# Substitutions in a nanobody designed against a Hymenobacter DUF695 protein

The target was a DUF695 domain-containing protein from Hymenobacter.

Target sequence, possibly a single domain of the protein: MKYICKLFLLLLLPLSSCFWGSEFEEKHITGKYYTSGYEHWQQPMSAVYLYFKETDDEVSEALIPEMLEAVGANERNIVLKGFGENHYYIARIVSDADRNTARKNILGPLDKSTFYQKLRQMNGDTALCFTHHYQML

Starting nanobody, numbered sequentially rather than by an antibody scheme: QVKLEESGGGLVQAGRSLRLSCAASEHTSSLNAMGWFRQAPGKERESVAVIVVVSDYTSYADSVKGRFTISRDNAKKTLYLQMNSLKPEDTAVYYCAALTHPGRPILSWGQGTQVTVSS

Modelled complex:
């Protein structure tokens, strides 16, 4: 059989206009904390938000209402940066908690100087830095 | 899914100004982010200007900083791009994009408007 028939089957699949070389992906951080956004070939993810999932198939609002520029984590905290100079957050990692408890354990938005001051006070000895970087759209 | 429709493109002489509009099917305050992208022939689509709605933070491509201004009018459900001091290298199809809320964000695109800058 000709490969034209296989090409027609691929072309007949309903693809949304948002599939211009990217796929929506979820990435686990720790516990119930996830990021999600659009994966791109050889480019940073875009439209990245932080989520807290109480169940595996839950659809919920982002844990903070900000699109993320950068994320880092260690065993105690997640650091988050929104776009702009003064959009920093520190999320203390909670275990066996609901989404409301997770949200209440997020400090921010902070300016840059306050963020690093608070991070030193809260983390002490841990080199916690932004390890993942994202683009806007 | 939000529907987006661009308008205001056309042929304009270098050094002149043009204002693009993007009509959205919902108020801009209900969106997470909006932006303008452009694609010139033979090039990849590139970001021109983006606004994050919650903070009104704006970001511009280096090539347009100081010349282009993104803005929004929530009551009119419209995103704007004011383009001043246009150059031939600004010639492209300009696209409006929006990131919807809540839950799983969905990136939506308009169909584009042609901007042609003659020297």
């Amino acid at each position: 059989m000709k490969y034209i028939c296989k090409l027609f089957l691929l072309l007949l699949l309903p693809l949304s206009s948002c599939f211009w070389g990217s796929e929506f992906e979820e990435k686990h951080i720790t516990g119930k904390y996830y990021t999600s956004g659009y994966e791109h070939w050889q480019q940073p993810m875009s439209a990245v938000y932080l989520y807290f999932k109480e169940t595996d198939d839950e659809v919920s609002e982002a844990l903070i209402p900000e699109m993320l520029e950068a994320v880092g984590a260690n065993e105690r905290n997640i650091v988050l940066k929104g776009f702009g100079e003064n959009h920093y957050y520190i999320a203390r990692i909670v275990s066996d908690a609901d989404r409301n408890t997770a949200r209440k354990n997020i400090l921010g938005p902070l300016d840059k100087s306050t963020f690093y001051q608070k991070l030193r006070q809260m983390n002490g000895d841990t080199a916690l830095c932004f390890t993942h970087h994202y683009q806007m759209l | 899914q939000v529907k987006l429709e661009e308008s205001g493109g056309g042929l304009v002489q270098a050094g002149r100004s043009l204002r693009l509009s993007c009509a959205a099917s919902e108020h801009t305050s209900s969106l997470n982010a909006m932006g303008w992208f452009r694609q010139a022939p033979g090039k990849e689509r590139e970001s021109v200007a983006v606004i994050v709605v919650v903070s009104d933070y704006t970001s511009y491509a280096d090539s347009v900083k100081g010349r282009f201004t993104i803005s929004r009018d929530n009551a009119k459900k419209t995103l704007y791009l004011q383009m001043n001091s246009l150059k031939p290298e600004d010639t492209a199809v300009y696209y409006c994009a929006a990131l919807t809320h809540p839950g799983r964000p969905i990136l939506s695109w308009g169909q584009g408007t042609q901007v042609t800058v003659s020297s």

All structures and binding effects here came from computational prediction, and are best read as plausible estimates rather than measurements.

## The CDR3 and CDR2 loops

Changing histidine 101 to valine in the binder's CDR3 was predicted to boost binding. The histidine had only grazed target Glu61, whereas the valine lay against target Tyr49. A small nonpolar side chain probably suited that aromatic ring, and the gain came even though binder Asn32 lost its hydrogen bond to the same tyrosine. This mutant became the current lead.

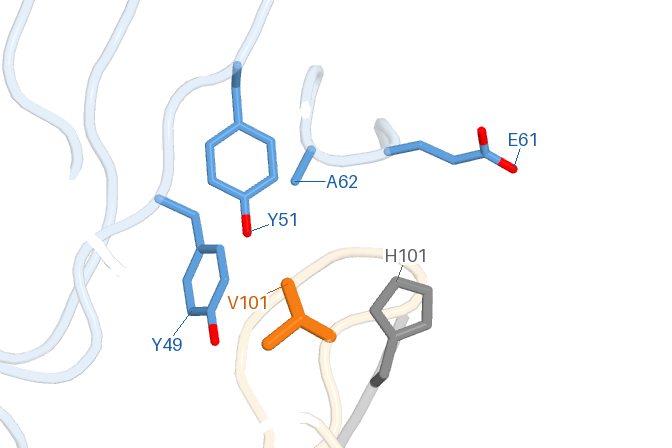
Histidine 101 to valine near target Tyr49, Tyr51, Glu61 and Ala62, with the old side chain in gray, the new one in orange and target residues in blue. In every panel, a dashed line is a polar contact in that particular model; the text counts only contacts that most of the models share.

Proline 102 to arginine, at the next CDR3 position, was also predicted to boost binding. The proline had skimmed target Ser60 and Glu61, and the arginine came only marginally within reach of Glu61. Binder Val52 lost contact with target Phe83, and binder Ser55 lost its hydrogen bond to that residue's backbone. The contacts did not explain the gain, though a positive charge may have suited the acidic target loop nearby. Arg102 joined Val101 in the current lead.

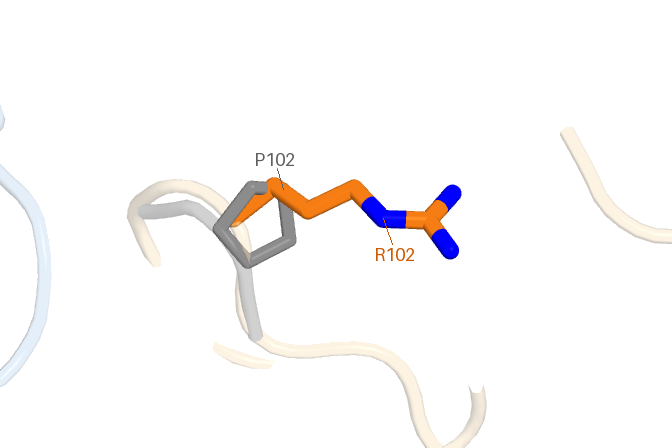
Proline 102 to arginine, with no target residue close enough to be drawn.

In CDR2, serine 55 to tyrosine was predicted to diminish binding. The serine had rested against target His87. The tyrosine kept that contact and both touched and hydrogen-bonded to target Glu66, while binder Pro105 and Leu107 met target Tyr51 and Tyr38, respectively. These additions did not account for the decline; the ring may have been too bulky for the site. Ser55 was retained.

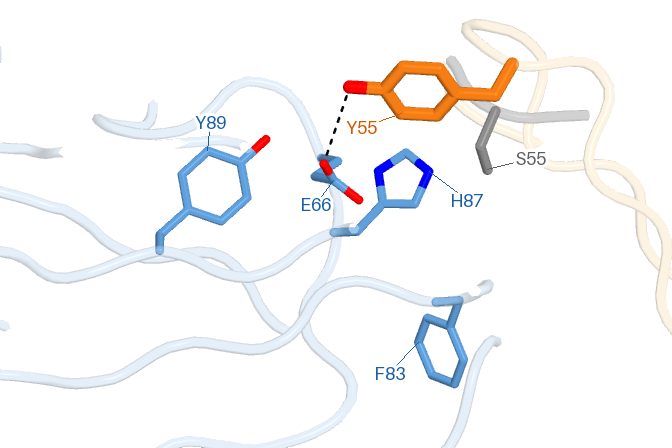
Serine 55 to tyrosine beside target Glu66, Phe83, His87 and Tyr89.

The arginine 102 to leucine mutant was predicted to diminish binding relative to the current lead. Like the original proline, leucine merely brushed target Ser60 and Glu61. With both nonpolar residues faring worse than arginine, the position seemed to favor a polar or positive side chain, although no salt bridge was modelled. Arg102 stayed.

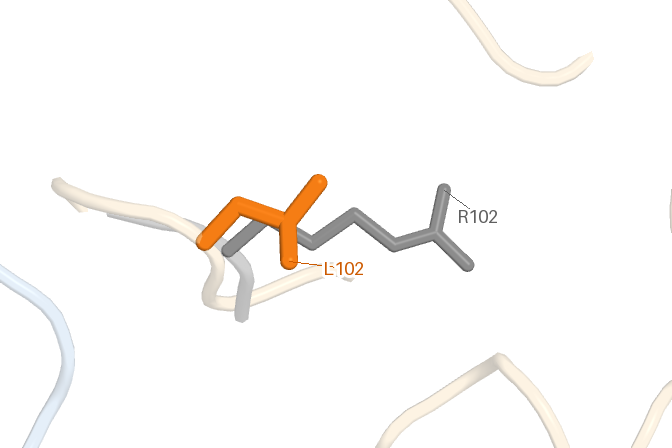
Arginine 102 to leucine, with no target residue near enough to appear.

Serine 55 to alanine left predicted binding essentially unchanged. The contact with target His87 loosened, leaving the alanine at the fringe of target Glu66, Phe83 and His87, and binder Val52 gained contact with target Met67. Together with the tyrosine result, this suggested that small size mattered more here than the hydroxyl group. The current lead kept serine.

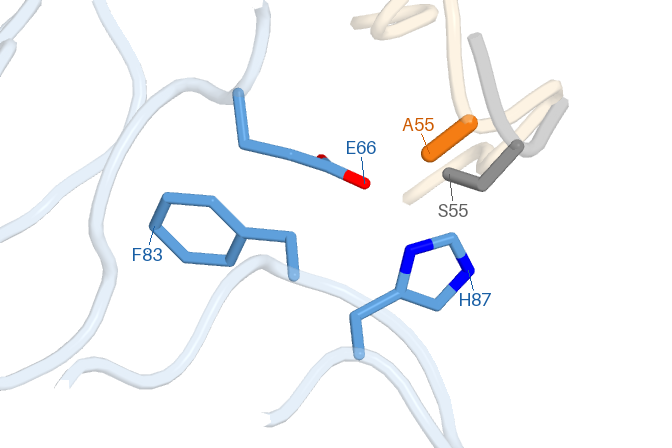
Serine 55 to alanine beside target Glu66, Phe83 and His87.

## The target's aromatic patch and C terminus

Replacing proline 105 with leucine in CDR3 was predicted to diminish binding sharply. The proline had sat against target Phe24, with its backbone hydrogen-bonded to target Tyr38. Leucine reached more widely, touching target Phe24, Gly37, Tyr38 and Tyr49, but that bond disappeared. So did the backbone hydrogen bond from binder Gly103 to target Tyr51 and the contact between binder Arg104 and target Phe24. The larger, more flexible residue probably unsettled the loop, and it was discarded.

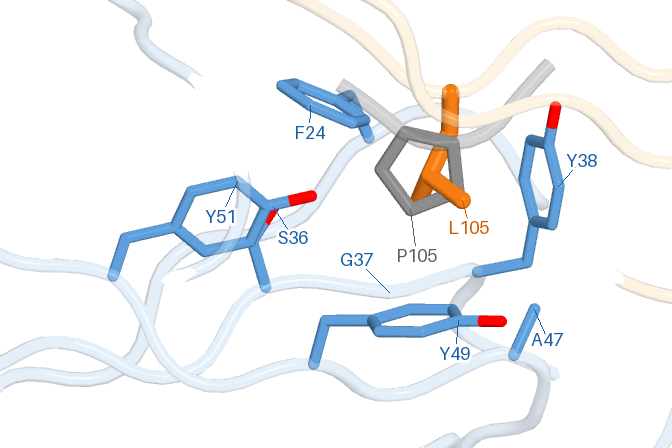
Proline 105 to leucine among target Phe24, Gly37, Tyr38, Tyr49 and Tyr51.

Alanine 33 to threonine, in CDR1, was predicted to diminish binding. Alanine had lightly touched target Met67 and Leu137, the C-terminal residue, and threonine made fuller contact with both. Its branch may have crowded the site, or its hydroxyl may have been poorly accommodated between nonpolar side chains. The current lead retained Ala33.

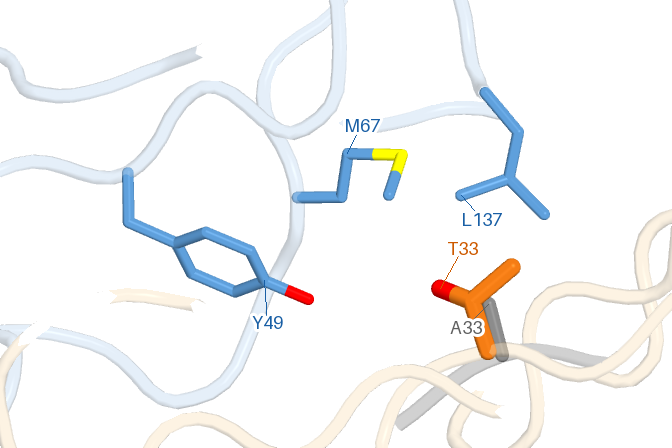
Alanine 33 to threonine near target Tyr49, Met67 and Leu137.

For leucine 99 to isoleucine in CDR3, the prediction was markedly diminished binding. Leucine had spanned target Ala47, Tyr49 and Leu137, and isoleucine exchanged the Tyr49 contact for one with target Met67. New contacts from binder Pro105 to target Tyr38 and Tyr51 did not compensate, nor did a backbone hydrogen bond from binder Leu107 to Tyr38. Because these isomers differ in where they branch, shape appeared to matter as well as hydrophobicity. Leu99 was kept.

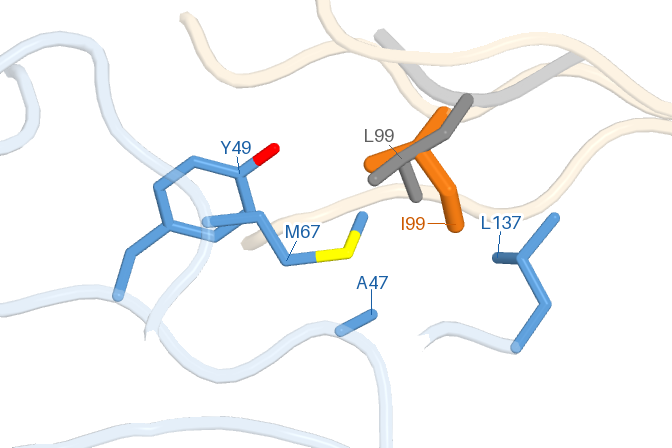
Leucine 99 to isoleucine among target Ala47, Tyr49, Met67 and Leu137.

Leucine 99 to glutamine was likewise predicted to diminish binding greatly. Glutamine still touched target Tyr49 and Leu137 and added a hydrogen bond to Tyr49, but it lost target Ala47. Binder Ser55 also regained its bond to the backbone of target Phe83. Placing an amide in a largely nonpolar site probably cost more than these bonds returned, and the substitution was dropped.

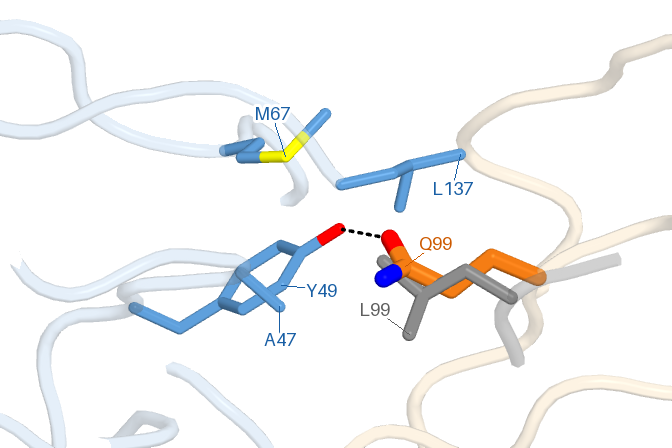
Leucine 99 to glutamine among target Ala47, Tyr49, Met67 and Leu137.

A steep drop in predicted binding also followed proline 105 to valine. Valine preserved the contact with target Phe24 and the backbone hydrogen bond to target Tyr38, and it added contacts with target Tyr38 and Tyr49. Binder Leu107 reached Tyr38 too. The contacts therefore gave no reason for the loss. Since leucine and valine both fared poorly, proline's ring may have been needed to hold the loop in shape. Pro105 remained.

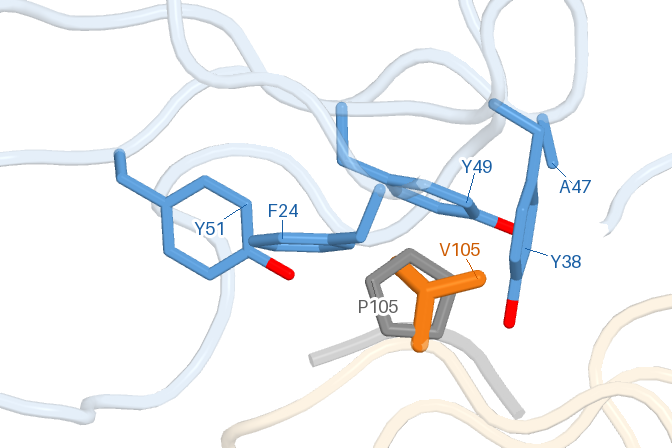
Proline 105 to valine near target Phe24, Tyr38 and Tyr49, with the old binder superimposed on the new pose.

Leucine 107 to isoleucine, further along CDR3, made no appreciable difference to predicted binding. Leucine had leaned on target Leu137, while isoleucine leaned on target Tyr38. Trading one hydrophobic contact for another seemed acceptable here, unlike at binder position 99. The current lead was unchanged.

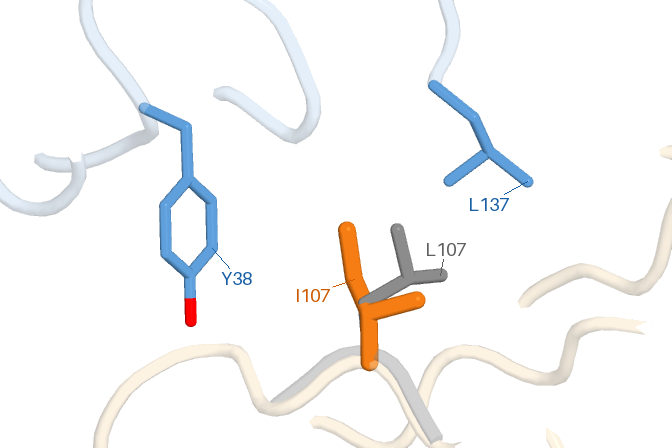
Leucine 107 to isoleucine near target Tyr38 and Leu137.

Leucine 99 to glutamate was predicted to diminish binding severely. As with glutamine, the side chain hydrogen-bonded to target Tyr49 and touched both Tyr49 and target Leu137, but no longer reached target Ala47. Shielding a carboxylate from water among nonpolar groups is generally costly. Leu99 stayed, as none of its replacements had reproduced its combination of nonpolar chemistry and fit.

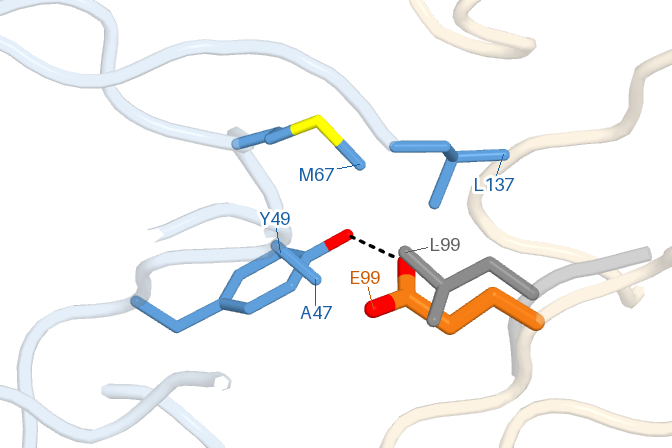
Leucine 99 to glutamate among target Ala47, Tyr49, Met67 and Leu137.

## CDR1 and CDR3 around target Tyr49 and Phe24

The valine 101 to phenylalanine mutant was predicted to diminish binding. Valine had contacted target Tyr49, and the larger ring extended to target Tyr51 and Ala62 as well. However, binder Gly103 lost its backbone hydrogen bond to Tyr51, suggesting that the extra bulk disturbed the neighboring stretch of CDR3. Val101 was retained.

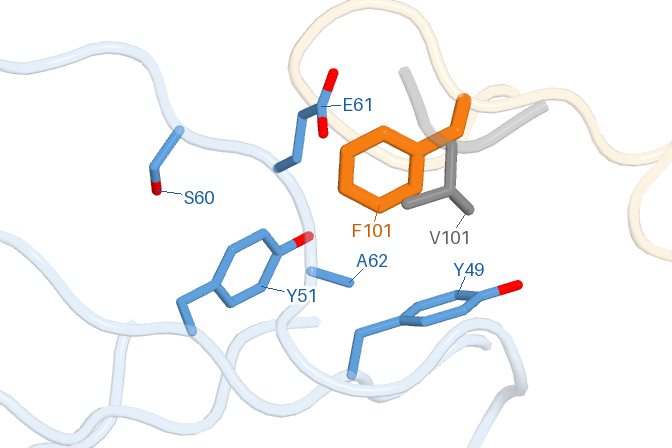
Valine 101 to phenylalanine near target Tyr49, Tyr51 and Ala62.

In CDR1, asparagine 32 to glycine was predicted to boost binding. The asparagine, no longer hydrogen-bonded since the Val101 substitution, had only grazed target Tyr49 and Pro65, and glycine remained marginally near Tyr49. The gains appeared in CDR2, where binder Val52 met target Met67 and Phe83, and binder Ser55 recovered its hydrogen bond to the Phe83 backbone. Removing the side chain, or freeing the backbone, may have let the loops settle closer. Gly32 was carried into the current lead alongside Val101 and Arg102.

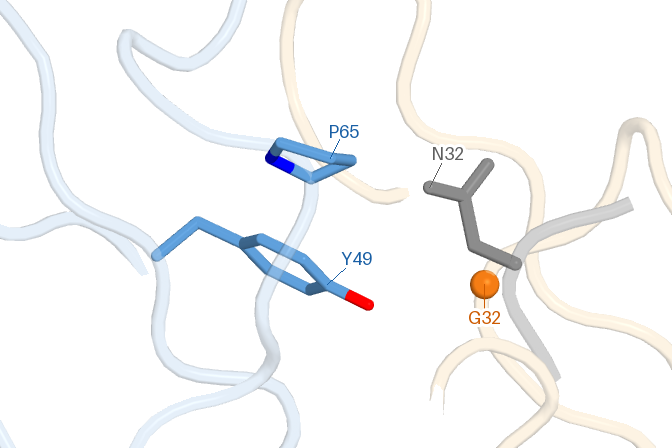
Asparagine 32 to glycine near target Tyr49 and Pro65.

Glycine 32 to valine was predicted to diminish binding strongly. Valine made no more than glycine's glancing contact with target Tyr49, yet the nanobody moved on the target. Binder Val52 lost target Met67 and Phe83, and binder Val54 lost target Glu66. In their place, binder Leu99 touched target Met67, and the backbones of binder Arg45 and Leu107 hydrogen-bonded to target Gln43 and Tyr38, respectively. The branched residue probably constrained CDR1 in a way that unseated CDR2, and Gly32 was kept.

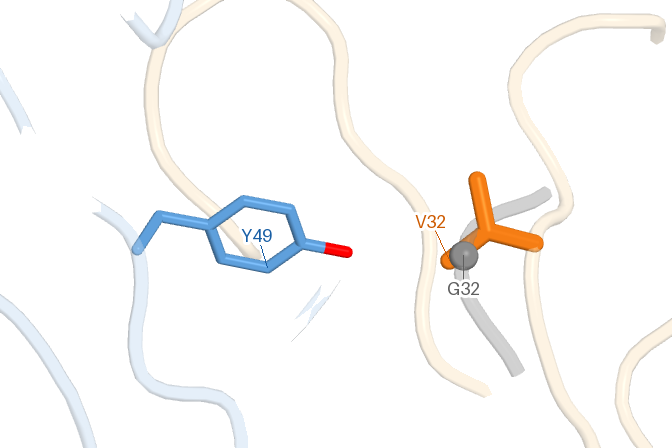
Glycine 32 to valine near target Tyr49.

With arginine 104 to isoleucine in CDR3, predicted binding held about level. Both side chains lay against target Phe24. Binder Pro105 gained contact with target Ala47, while binder Val52 lost target Met67. Arginine's charge thus seemed dispensable here, perhaps because its aliphatic stem supplied the useful surface. The current lead kept Arg104.

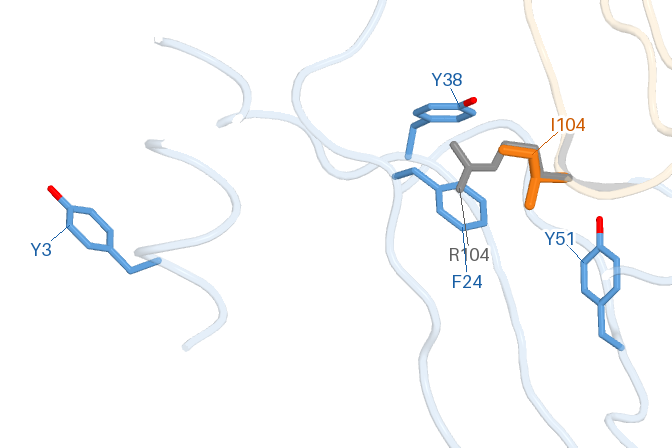
Arginine 104 to isoleucine near target Phe24, Tyr38 and Tyr51.

Valine 101 to arginine was predicted to diminish binding. The arginine gave up valine's contact with target Tyr49 and only skirted target Pro65. Binder Val54 switched from target Glu66 to Pro65, and binder Pro105 lost its nonpolar contact with target Tyr38. Histidine, phenylalanine and arginine had each fared worse than valine, consistent with a site suited to a compact nonpolar residue. The substitution was not adopted.

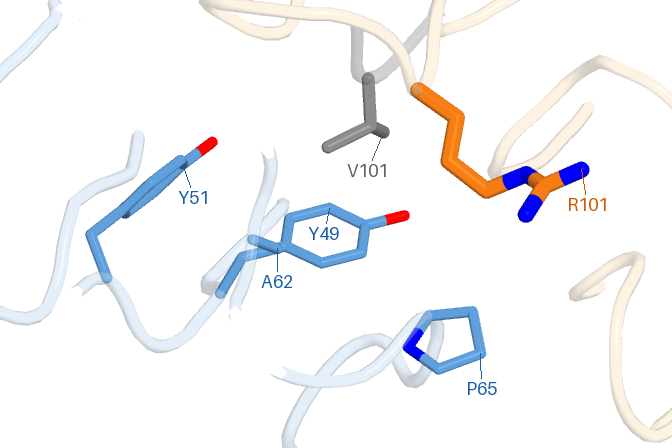
Valine 101 to arginine near target Tyr49, Tyr51, Ala62 and Pro65.

## The interface as a whole

The best design combined asparagine 32 to glycine, histidine 101 to valine and proline 102 to arginine. Together, these substitutions were predicted to boost binding greatly over the starting nanobody, and the interface was modelled with confidence.

Final sequence: QVKLEESGGGLVQAGRSLRLSCAASEHTSSLGAMGWFRQAPGKERESVAVIVVVSDYTSYADSVKGRFTISRDNAKKTLYLQMNSLKPEDTAVYYCAALTVRGRPILSWGQGTQVTVSS

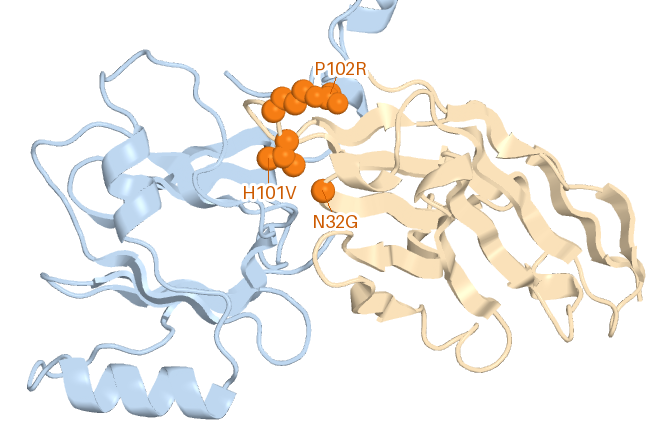
The whole final complex, with the target in pale blue, the binder in pale orange and the side chains that differ from the start as orange spheres.

The predictions favored a binder that covered the target's aromatic patch with closely fitting, mostly nonpolar CDR3 residues. Binder position 99 needed leucine against target Ala47, Tyr49 and Leu137, and position 101 did best with valine against Tyr49. Position 105 needed proline against target Phe24, Tyr38 and Tyr49, while the backbones of binder Gly103 and Pro105 hydrogen-bonded to target Tyr51 and Tyr38, respectively. Binder positions 104 and 107 tolerated isoleucine, and arginine was preferred at 102, near target Glu61.

Binder Phe37, Val50, Val52, Tyr57 and Ser59 covered the surface formed by target Met67, Phe83, Gly84, Met136 and Leu137, with binder Val54 against target Glu66. These residues were never varied, so their preferences remained untested. Nearby, the predictions favored small binder residues: glycine at 32, alanine at 33, and serine or alanine at 55.

The binder features to avoid were polar or charged groups at 99, branching next to the backbone at 32, 33 and 99, bulk at 55 and 101, and loss of the proline at 105. Several mutants gained contacts or hydrogen bonds and were still predicted to bind less well, so side-chain fit and loop shape appeared to be better guides than added contact alone.